Nanobody variants against a Bacillota pilus gene cluster protein

The target was the protein encoded in hypervariable junctions of pilus gene clusters, from Bacillota.

Target sequence: MSNLLEYKGYFGTVEFSANDKVLFGKVIGLNSLISFEGESIESLQKDFEAAVDDYLDLCAEKDLEPEKVYRGSFNVRVTPELHKNLVLYSASHSQTLNATVEEAIKHYILHNL

Starting nanobody, numbered sequentially along the chain: EVQLVESGGGVVQPGGSLRLSCAASGFDFSYSIMYWYRQAAGIERELIASINRGGDTKYVDSVKGRFTISRDNSENTMYLQMNSLRAEDTGLYYCASKPRIVLGPEPMQTYWGQGTLVTVSS

Predicted starting complex, target first:
């Protein structure tokens, strides 16, 4: 199961700081830092939602477009042999290279979470 | 450059009052949680009060009812009104900021002022 909070399309981590004796987290998938904390799960959730709302308000005040968490595009490098095998697999299954990679990633993530 | 500058410390008799100020620059003050800490000689820094963007305050029991934290977001300044001062309130008082939103790829960190000395003595 996911250990992430969700609000308005943003996702936040949930962690515990033994030194500060507080739950804390931050929004993932952005260049910007959005952090939140709470002494209970309930107060952590409320602070997370407030932090996201504050981020959106700050962006609006500065006339900036809020970052989107994920656009579905990223760059990787693989071995030439794996690249060849991905191309051959894709062709033999009548699908794009992107579709093959997406299926492989989906399978790995769902079975190894 | 982030700066937090405390002022208003001094020497006061027991039962007296002082008002501390913390002037902030170099970050989005109104989107930060602001804190007052104090440190007596030979003791670790102690959080005594905090205030969030919406004005919600928290205090440790030892200062509750005597100290009032406040903020003026238009002046980027936080205050600590200290009433009914006691000898045990003597120490170096720091303001701190934990910005919870940093636009762009910068690390989150707690910012500290230099401190202002409060001495409560007869």
């Amino acid at each position: 199961m996911s250990n992430l909070l969700e609000y308005k399309g943003y996702f936040g981590t949930v962690e515990f700081s033994a030194n500060d004796k507080v739950l804390f987290g931050k929004v993932i998938g952005l260049n910007s830092l959005i952090s939140f904390e709470g002494e209970s799960i309930e107060s952590l959730q409320k602070d997370f939602e407030a932090a996201v709302d504050d981020y959106l308000d700050l962006c609006a005040e500065k006339d900036l477009e809020p970052e989107k968490v994920y656009r579905g595009s990223f760059n990787v490098r693989v071995t030439p042999e794996l690249h060849k095998n991905l191309v051959l697999y894709s062709a033999s299954h009548s699908q794009t290279l992107n579709a093959t990679v997406e299926e492989a990633i989906k399978h790995y993530i769902l079975h190894n979470l | 450059e982030v700066q937090l500058v405390e002022s208003g410390g001094g020497v006061v008799q027991p039962g007296g009052s002082l008002r501390l100020s913390c002037a902030a620059s170099g970050f989005d003050f109104s989107y930060s949680i602001m804190y007052w800490y104090r440190q007596a000689a030979g003791i670790e820094r102690e959080l005594i009060a905090s205030i969030n963007r919406g004005g919600d305050t928290k205090y440790v029991d030892s200062v509750k009812g005597r100290f009032t934290i406040s903020r003026d977001n238009s002046e980027n300044t936080m205050y600590l009104q200290m009433n009914s001062l006691r000898a045990e309130d003597t120490g170096l008082y720091y303001c701190a900021s934990k910005p919870r939103i940093v636009l762009g790829p910068e690390p989150m960190q707690t910012y500290w002022g230099q401190g202002t000395l409060v001495t409560v003595s007869s």

Every structure and outcome here was computed rather than measured, with each effect derived by comparing predicted interfaces.

With Y31A/M108A, predicted binding went up, and this variant became the parent. The binder's Tyr31, in CDR1, had rested on target Asp54, Leu58 and Glu61, whereas alanine made no lasting contact. In CDR3, Ala108 only grazed target Leu33, which binder Pro107 now covered in place of the methionine. Binder Arg53 switched its salt bridge from target Asp54 to Glu37, and binder Asp28 lost its pairing with target Lys62. These mixed changes did not explain the gain.

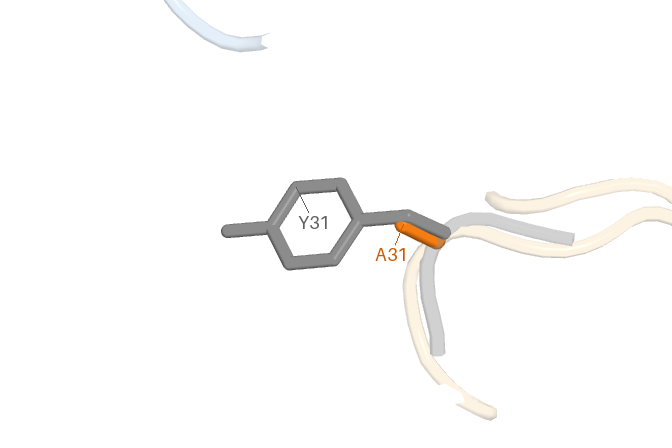
Y31A, with the old binder laid onto the new pose, the old side chain gray and the new one orange; target residues, blue in close-ups, are too distant to be drawn. Only one of the repeated predictions is pictured each time, with dashes for its possible hydrogen bonds; the description keeps to bonds found in a majority of the models.

When it came to A31Y/N52K, modelled binding got better, and both substitutions were carried forward. The restored tyrosine lay along the target helix at Asp54, Asp57, Leu58 and Glu61, hydrogen bonding to the last. In CDR2, Lys52 formed a salt bridge with target Asp47, where asparagine had been idle, and binder Asp28 and Arg53 recovered their original partners. Either substitution could have contributed.

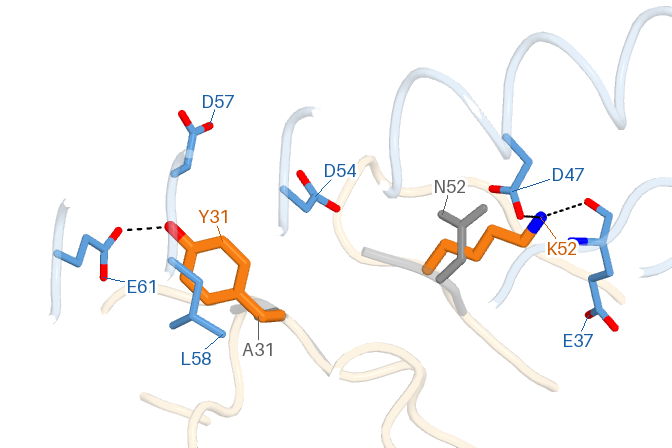
A31Y/N52K, with the old binder laid onto the new pose, beside target Glu37, Asp47, Asp54, Asp57, Leu58 and Glu61.

Against that parent, K52N/D56S was predicted to bind more weakly. Asn52 merely brushed target Asp47, and a salt bridge from binder Lys58 to target Glu39 also went. Neither side chain at binder position 56 engaged the target, so the missing lysine charge was the likelier cause.

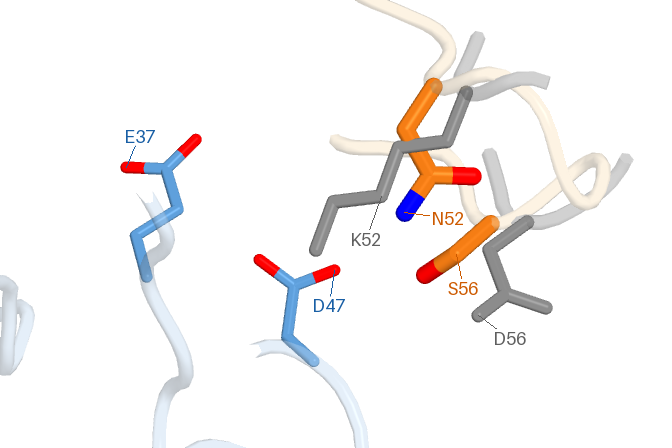
K52N/D56S with target Glu37 and Asp47.

D28E/R53K impaired predicted binding. Glu28 still met target Leu58 and paired with Lys62, and Lys53 still paired with target Asp54. With charges and partners preserved, the contacts offered no clear reason for the decline.

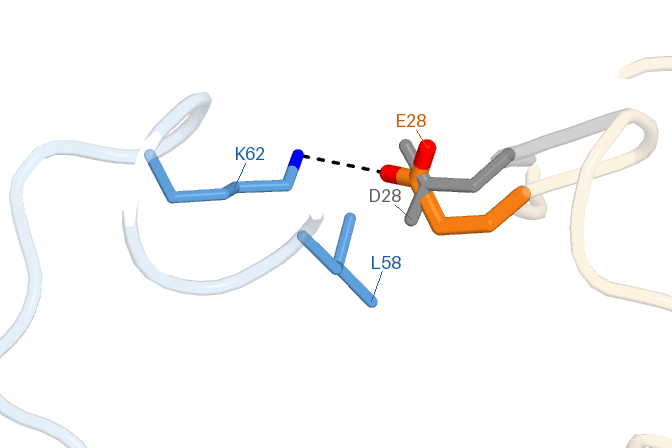
D28E with target Leu58 and Lys62.

With P99E, computed binding went up, and the variant became the parent. The CDR3 proline had only skimmed target Leu33 and Ser35, and glutamate found no stable partner on the target. The gain belonged to this substitution alone but was presumably indirect, perhaps through a change in the loop's backbone freedom.

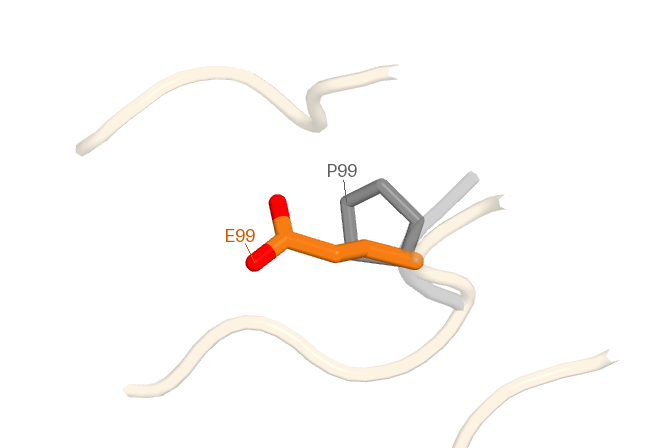
P99E, with no target residue near enough to be drawn.

As for R53K/I101V, predicted binding got worse. Lys53 paired with target Asp54 and also Asp57, while Val101 kept target Tyr55 but no longer reached Asp54. The shorter side chain may have fitted the helix less snugly, although its effect could not be separated from the lysine's.

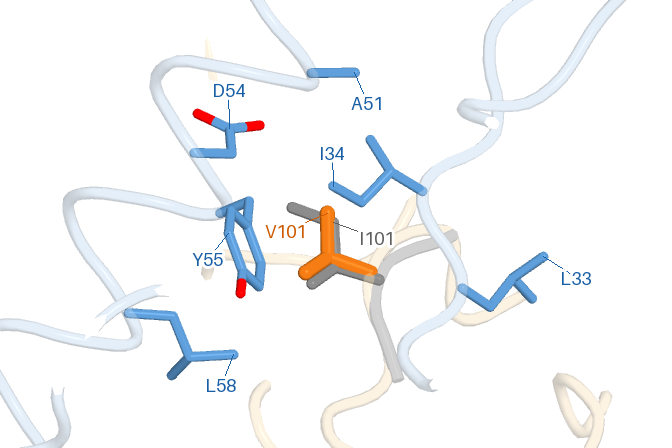
I101V among target Leu33, Ile34, Ala51, Asp54, Tyr55 and Leu58.

Compared with the parent, R53K/T110D came out weaker in the prediction. Lys53 retained the salt bridge to target Asp54, and binder position 110 stayed out of the interface. Arginine's broader guanidinium group may have suited the aspartate better, but an indirect cost from Asp110 was also possible.

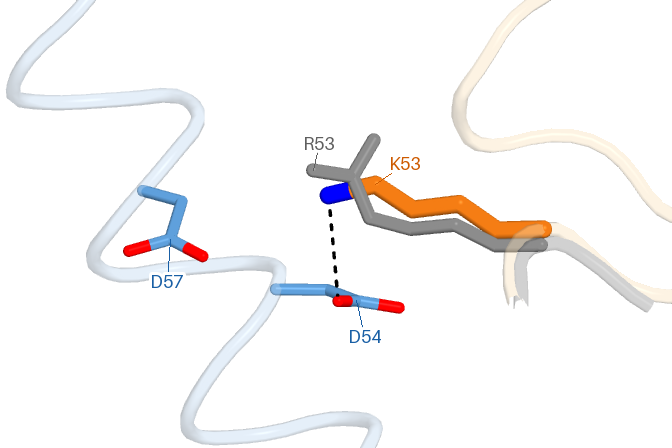
R53K with target Asp54 and Asp57.

R53K/I101L severely impaired modelled binding. Lys53 again held target Asp54, and Leu101 added target Leu58 to the contacts isoleucine had made with Asp54 and Tyr55. Binder Asp28, however, lost its salt bridge to target Lys62. Since the earlier R53K variants had suffered less, leucine's different branching probably added to the damage.

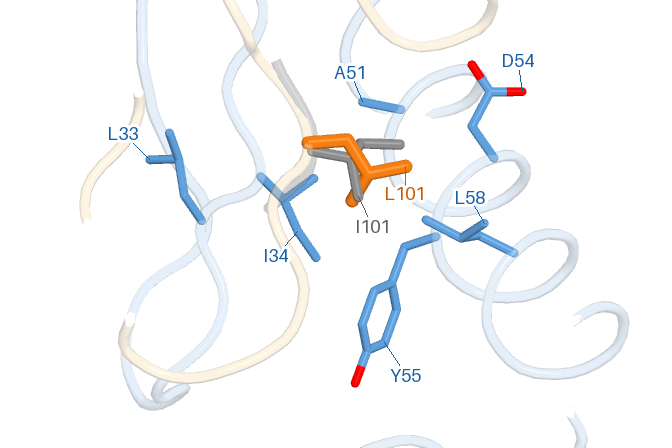
I101L among target Leu33, Ile34, Ala51, Asp54, Tyr55 and Leu58.

With K52R/R100I, predicted binding went down sharply. The binder's Arg100 had lain across target Ala51, forming salt bridges with Asp47 and Asp54 on either side. Isoleucine kept only the backbone hydrogen bonds to target Ser35. Arg52 turned from target Asp47 to Glu37, and binder Lys58 lost target Glu39. Leaving Asp47 without a positive partner plausibly accounted for part of the drop.

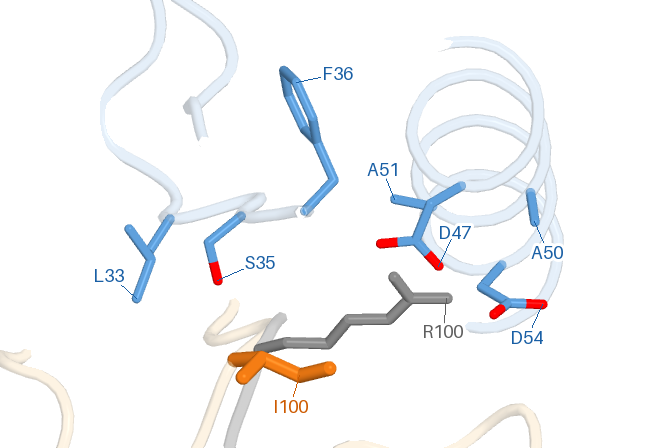
R100I with target Ser35, Asp47, Ala51, Asp54 and their neighbors.

In the case of Y31V/R100N, expected binding got far worse. Val31 touched only target Leu58, giving up the tyrosine's broad coverage and its hydrogen bond to Glu61. Asn100 made additional contact with target Ser35 but could not replace the arginine's salt bridges. Both substitutions withdrew contacts from the same acidic helix, which likely compounded the loss.

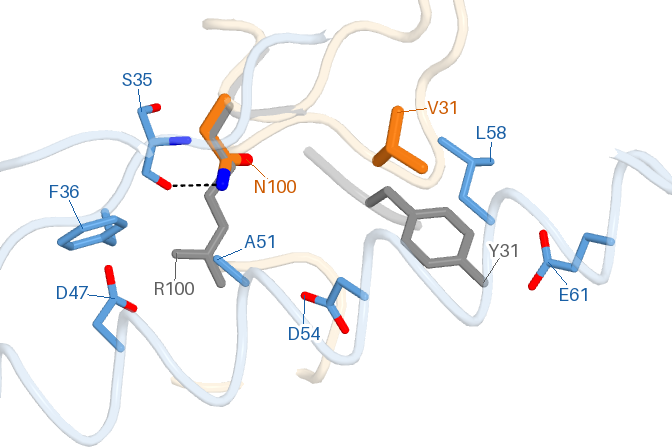
Y31V/R100N with target Ser35, Phe36, Asp47, Ala51, Asp54, Leu58 and Glu61.

Set against the parent, Y31E/R100M was predicted to be much weaker. Glu31 put a negative charge beside target Asp54, and Met100 settled on target Ser35 and Phe36, with no charge to offer the aspartates. Binder Asp28 also lost target Lys62. Added repulsion together with lost attraction was a reasonable reading.

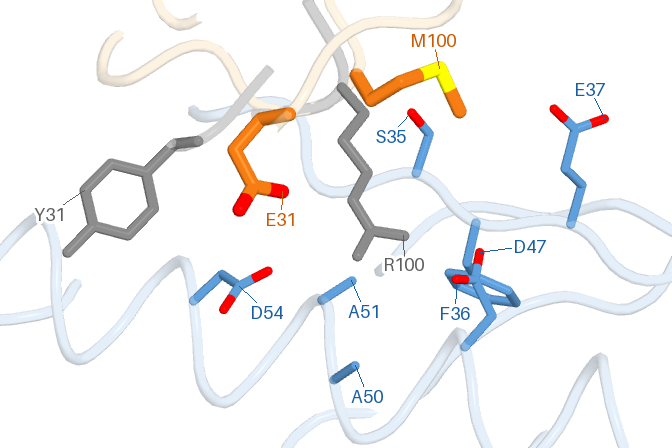
Y31E/R100M with target Ser35, Phe36, Asp47, Asp54 and their neighbors.

Y35S/E106R improved computed binding, and both substitutions passed into the parent. Neither binder position held a persistent contact with the target before or after, so the interface gave no direct explanation. Exchanging glutamate for arginine might have suited the acidic surface at a distance, or the smaller serine might have let the loops settle differently.

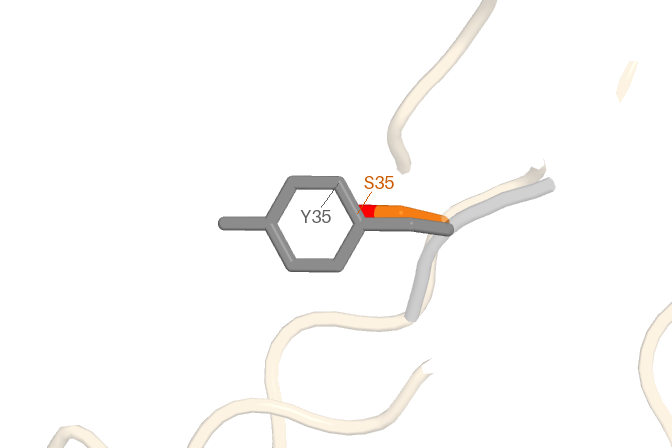
Y35S in the binder, with no target residue near enough to be drawn.

With Y31E/I101M, predicted binding fell steeply. Glu31 again sat near the like charge of target Asp54, and the link from binder Asp28 to target Lys62 again broke. Met101 reached target Leu58 as well as Asp54 and Tyr55, but that wider contact did not rescue the variant and may have carried its own cost.

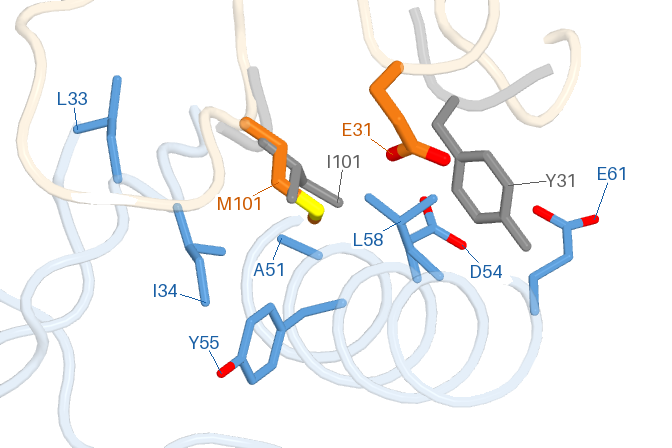
Y31E/I101M with target Asp54, Tyr55, Leu58, Glu61 and their neighbors.

When it came to R53N/L103R, modelled binding got much worse. Asn53 offered target Asp54 a hydrogen bond in place of a salt bridge. Leu103 had nestled against target Tyr55 and Leu58, whereas arginine left them for Leu64. The variant thus gave up both charge pairing and hydrophobic packing, and either could have dominated.

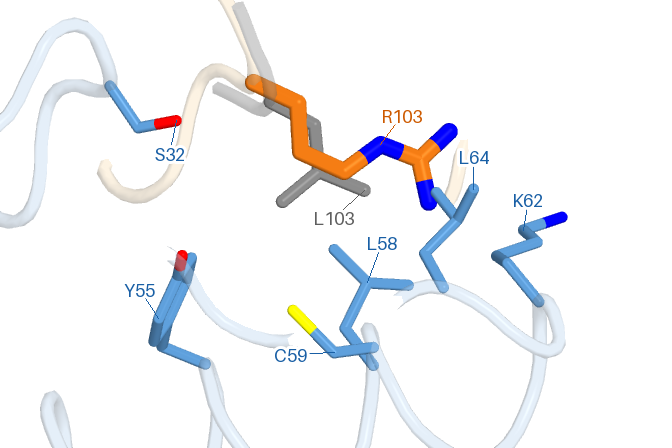
L103R with target Ser32, Tyr55, Leu58, Cys59, Lys62 and Leu64.

Relative to the parent, K52N/V102I gave weaker predicted binding. Ile102 preserved the valine's packing and main-chain hydrogen bond with target Leu33. Asn52 lost the salt bridge to target Asp47, and binder Lys58 parted from target Glu39. The same pattern had appeared with K52N/D56S, which pointed toward the loss of Lys52.

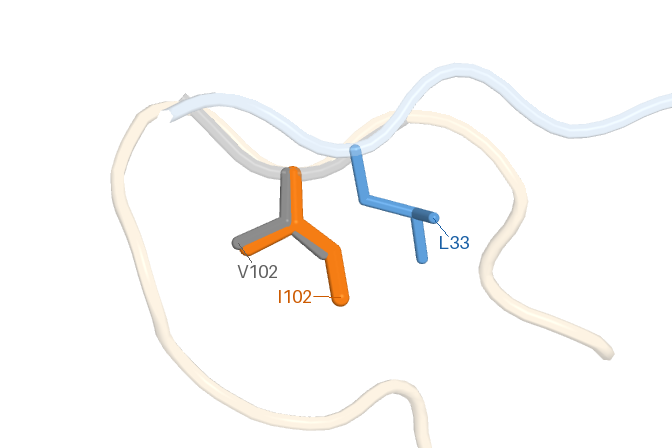
V102I with target Leu33.

R100D, made on its own, impaired predicted binding. The backbone hydrogen bonds to target Ser35 survived, but the salt bridges to Asp47 and Asp54 and the contact with Ala51 did not. Despite the charge reversal, the decline was smaller than in the paired substitutions involving Arg100. Their second substitutions may have added damage, or new contacts here, from binder Arg53 to target Asp57 and binder Ile101 to target Ala51, may have softened it.

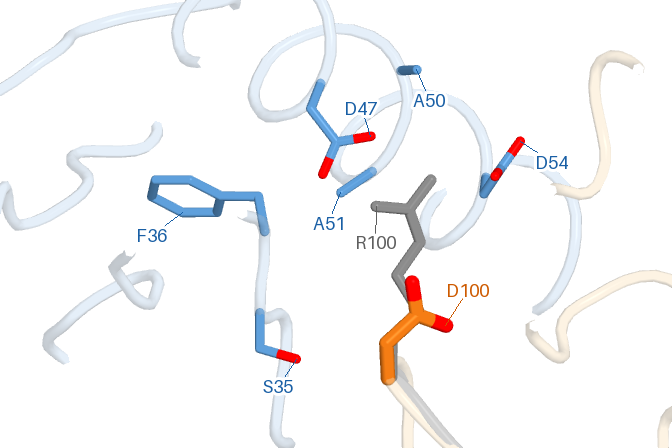
R100D with target Ser35, Phe36, Asp47, Ala50, Ala51 and Asp54.

With Y31R/P105Y, expected binding went down. Arg31 formed a salt bridge with target Glu61, touched Leu58 and hydrogen bonded to the Asp54 backbone. Meanwhile, binder Asp28 and Lys58 lost their salt bridges, and Tyr105, like the proline, only grazed target Asn31. A complementary charge apparently did not make up for the tyrosine ring at binder position 31, though P105Y could not be excluded.

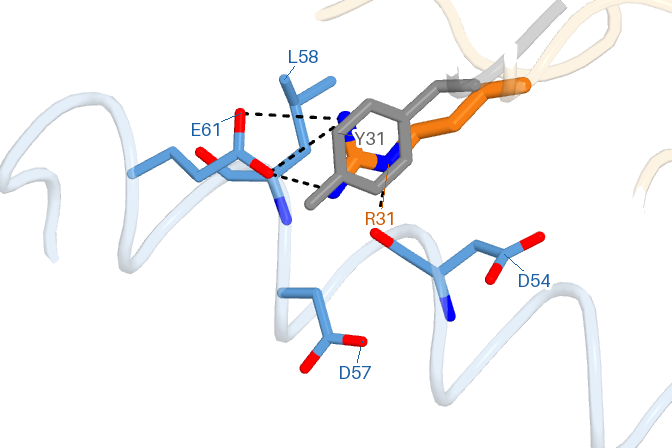
Y31R with target Asp54, Asp57, Leu58 and Glu61.

As for I101F/A108G, computed binding got far worse. Phe101 spread beyond target Asp54 and Tyr55 to Ile34, Ala51 and Leu58, while Gly108 remained marginal at target Leu33. Binder Lys98 gained a salt bridge to target Glu37, but binder Arg100 lost target Ala51 and Asp54, and binder Tyr31 lost target Asp57. The bulky ring seemed to gain its contacts at its neighbors' expense, and glycine may also have loosened the loop.

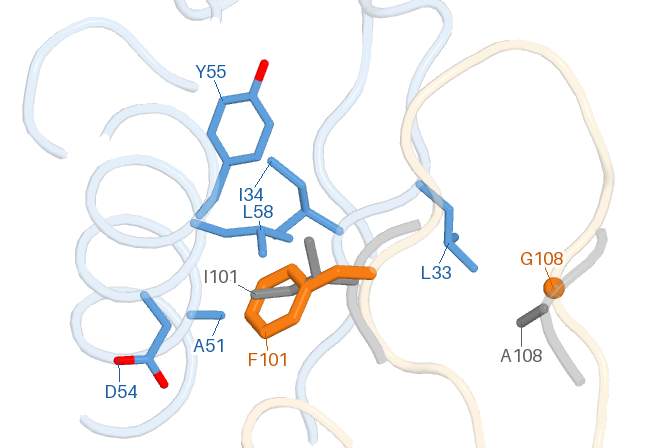
I101F/A108G with target Leu33, Ile34, Ala51, Asp54, Tyr55 and Leu58.

The best design overall was the parent established by Y35S/E106R, which differed from the start by Y35S/N52K/P99E/E106R/M108A. It was predicted to bind far better than the starting nanobody, and its interface was modelled with confidence.

Final sequence: EVQLVESGGGVVQPGGSLRLSCAASGFDFSYSIMSWYRQAAGIERELIASIKRGGDTKYVDSVKGRFTISRDNSENTMYLQMNSLRAEDTGLYYCASKERIVLGPRPAQTYWGQGTLVTVSS

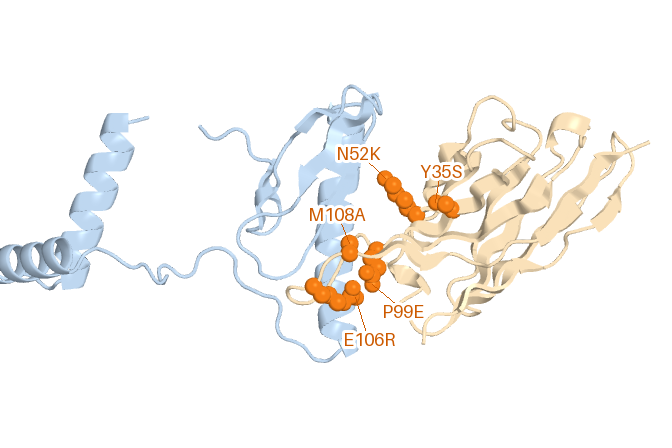
The final complex, with the target pale blue, the binder pale orange and the side chains that differ from the start as orange spheres.

Taken together, the predictions favored a binder that met the target's acidic surface with well-placed positive charges. Binder Arg100 spanned target Asp47 and Asp54, and its value was supported by a single substitution. In CDR2, Lys52, Arg53 and Lys58 paired with target Asp47, Asp54 and Glu39, respectively. In CDR1, the favored arrangement had Tyr31 lying along the helix and Asp28 pairing with target Lys62, although one improved variant did without those contacts.

The predictions also favored moderately sized aliphatic side chains in CDR3, with Ile101 against target Asp54 and Tyr55, Val102 against target Leu33, and Leu103 against target Tyr55 and Leu58. The backbone at binder positions 100, 102 and 104 fastened this loop to target Ser35, Leu33 and Ser32. Binder Ser35, Glu99, Arg106 and Ala108 accompanied gains with little or no target contact, so positions outside the interface were also worth varying.

The changes to avoid, on these predictions, were removing the positive charge at binder position 52, 53 or 100, exchanging Arg53 for lysine, placing an acid at 31, putting arginine at 103, and reshaping Ile101. Most of those judgments rested on paired substitutions. Variants with leucine, methionine or phenylalanine at 101 all touched more of the target there yet were predicted to bind far worse, so broader contact alone was a poor guide.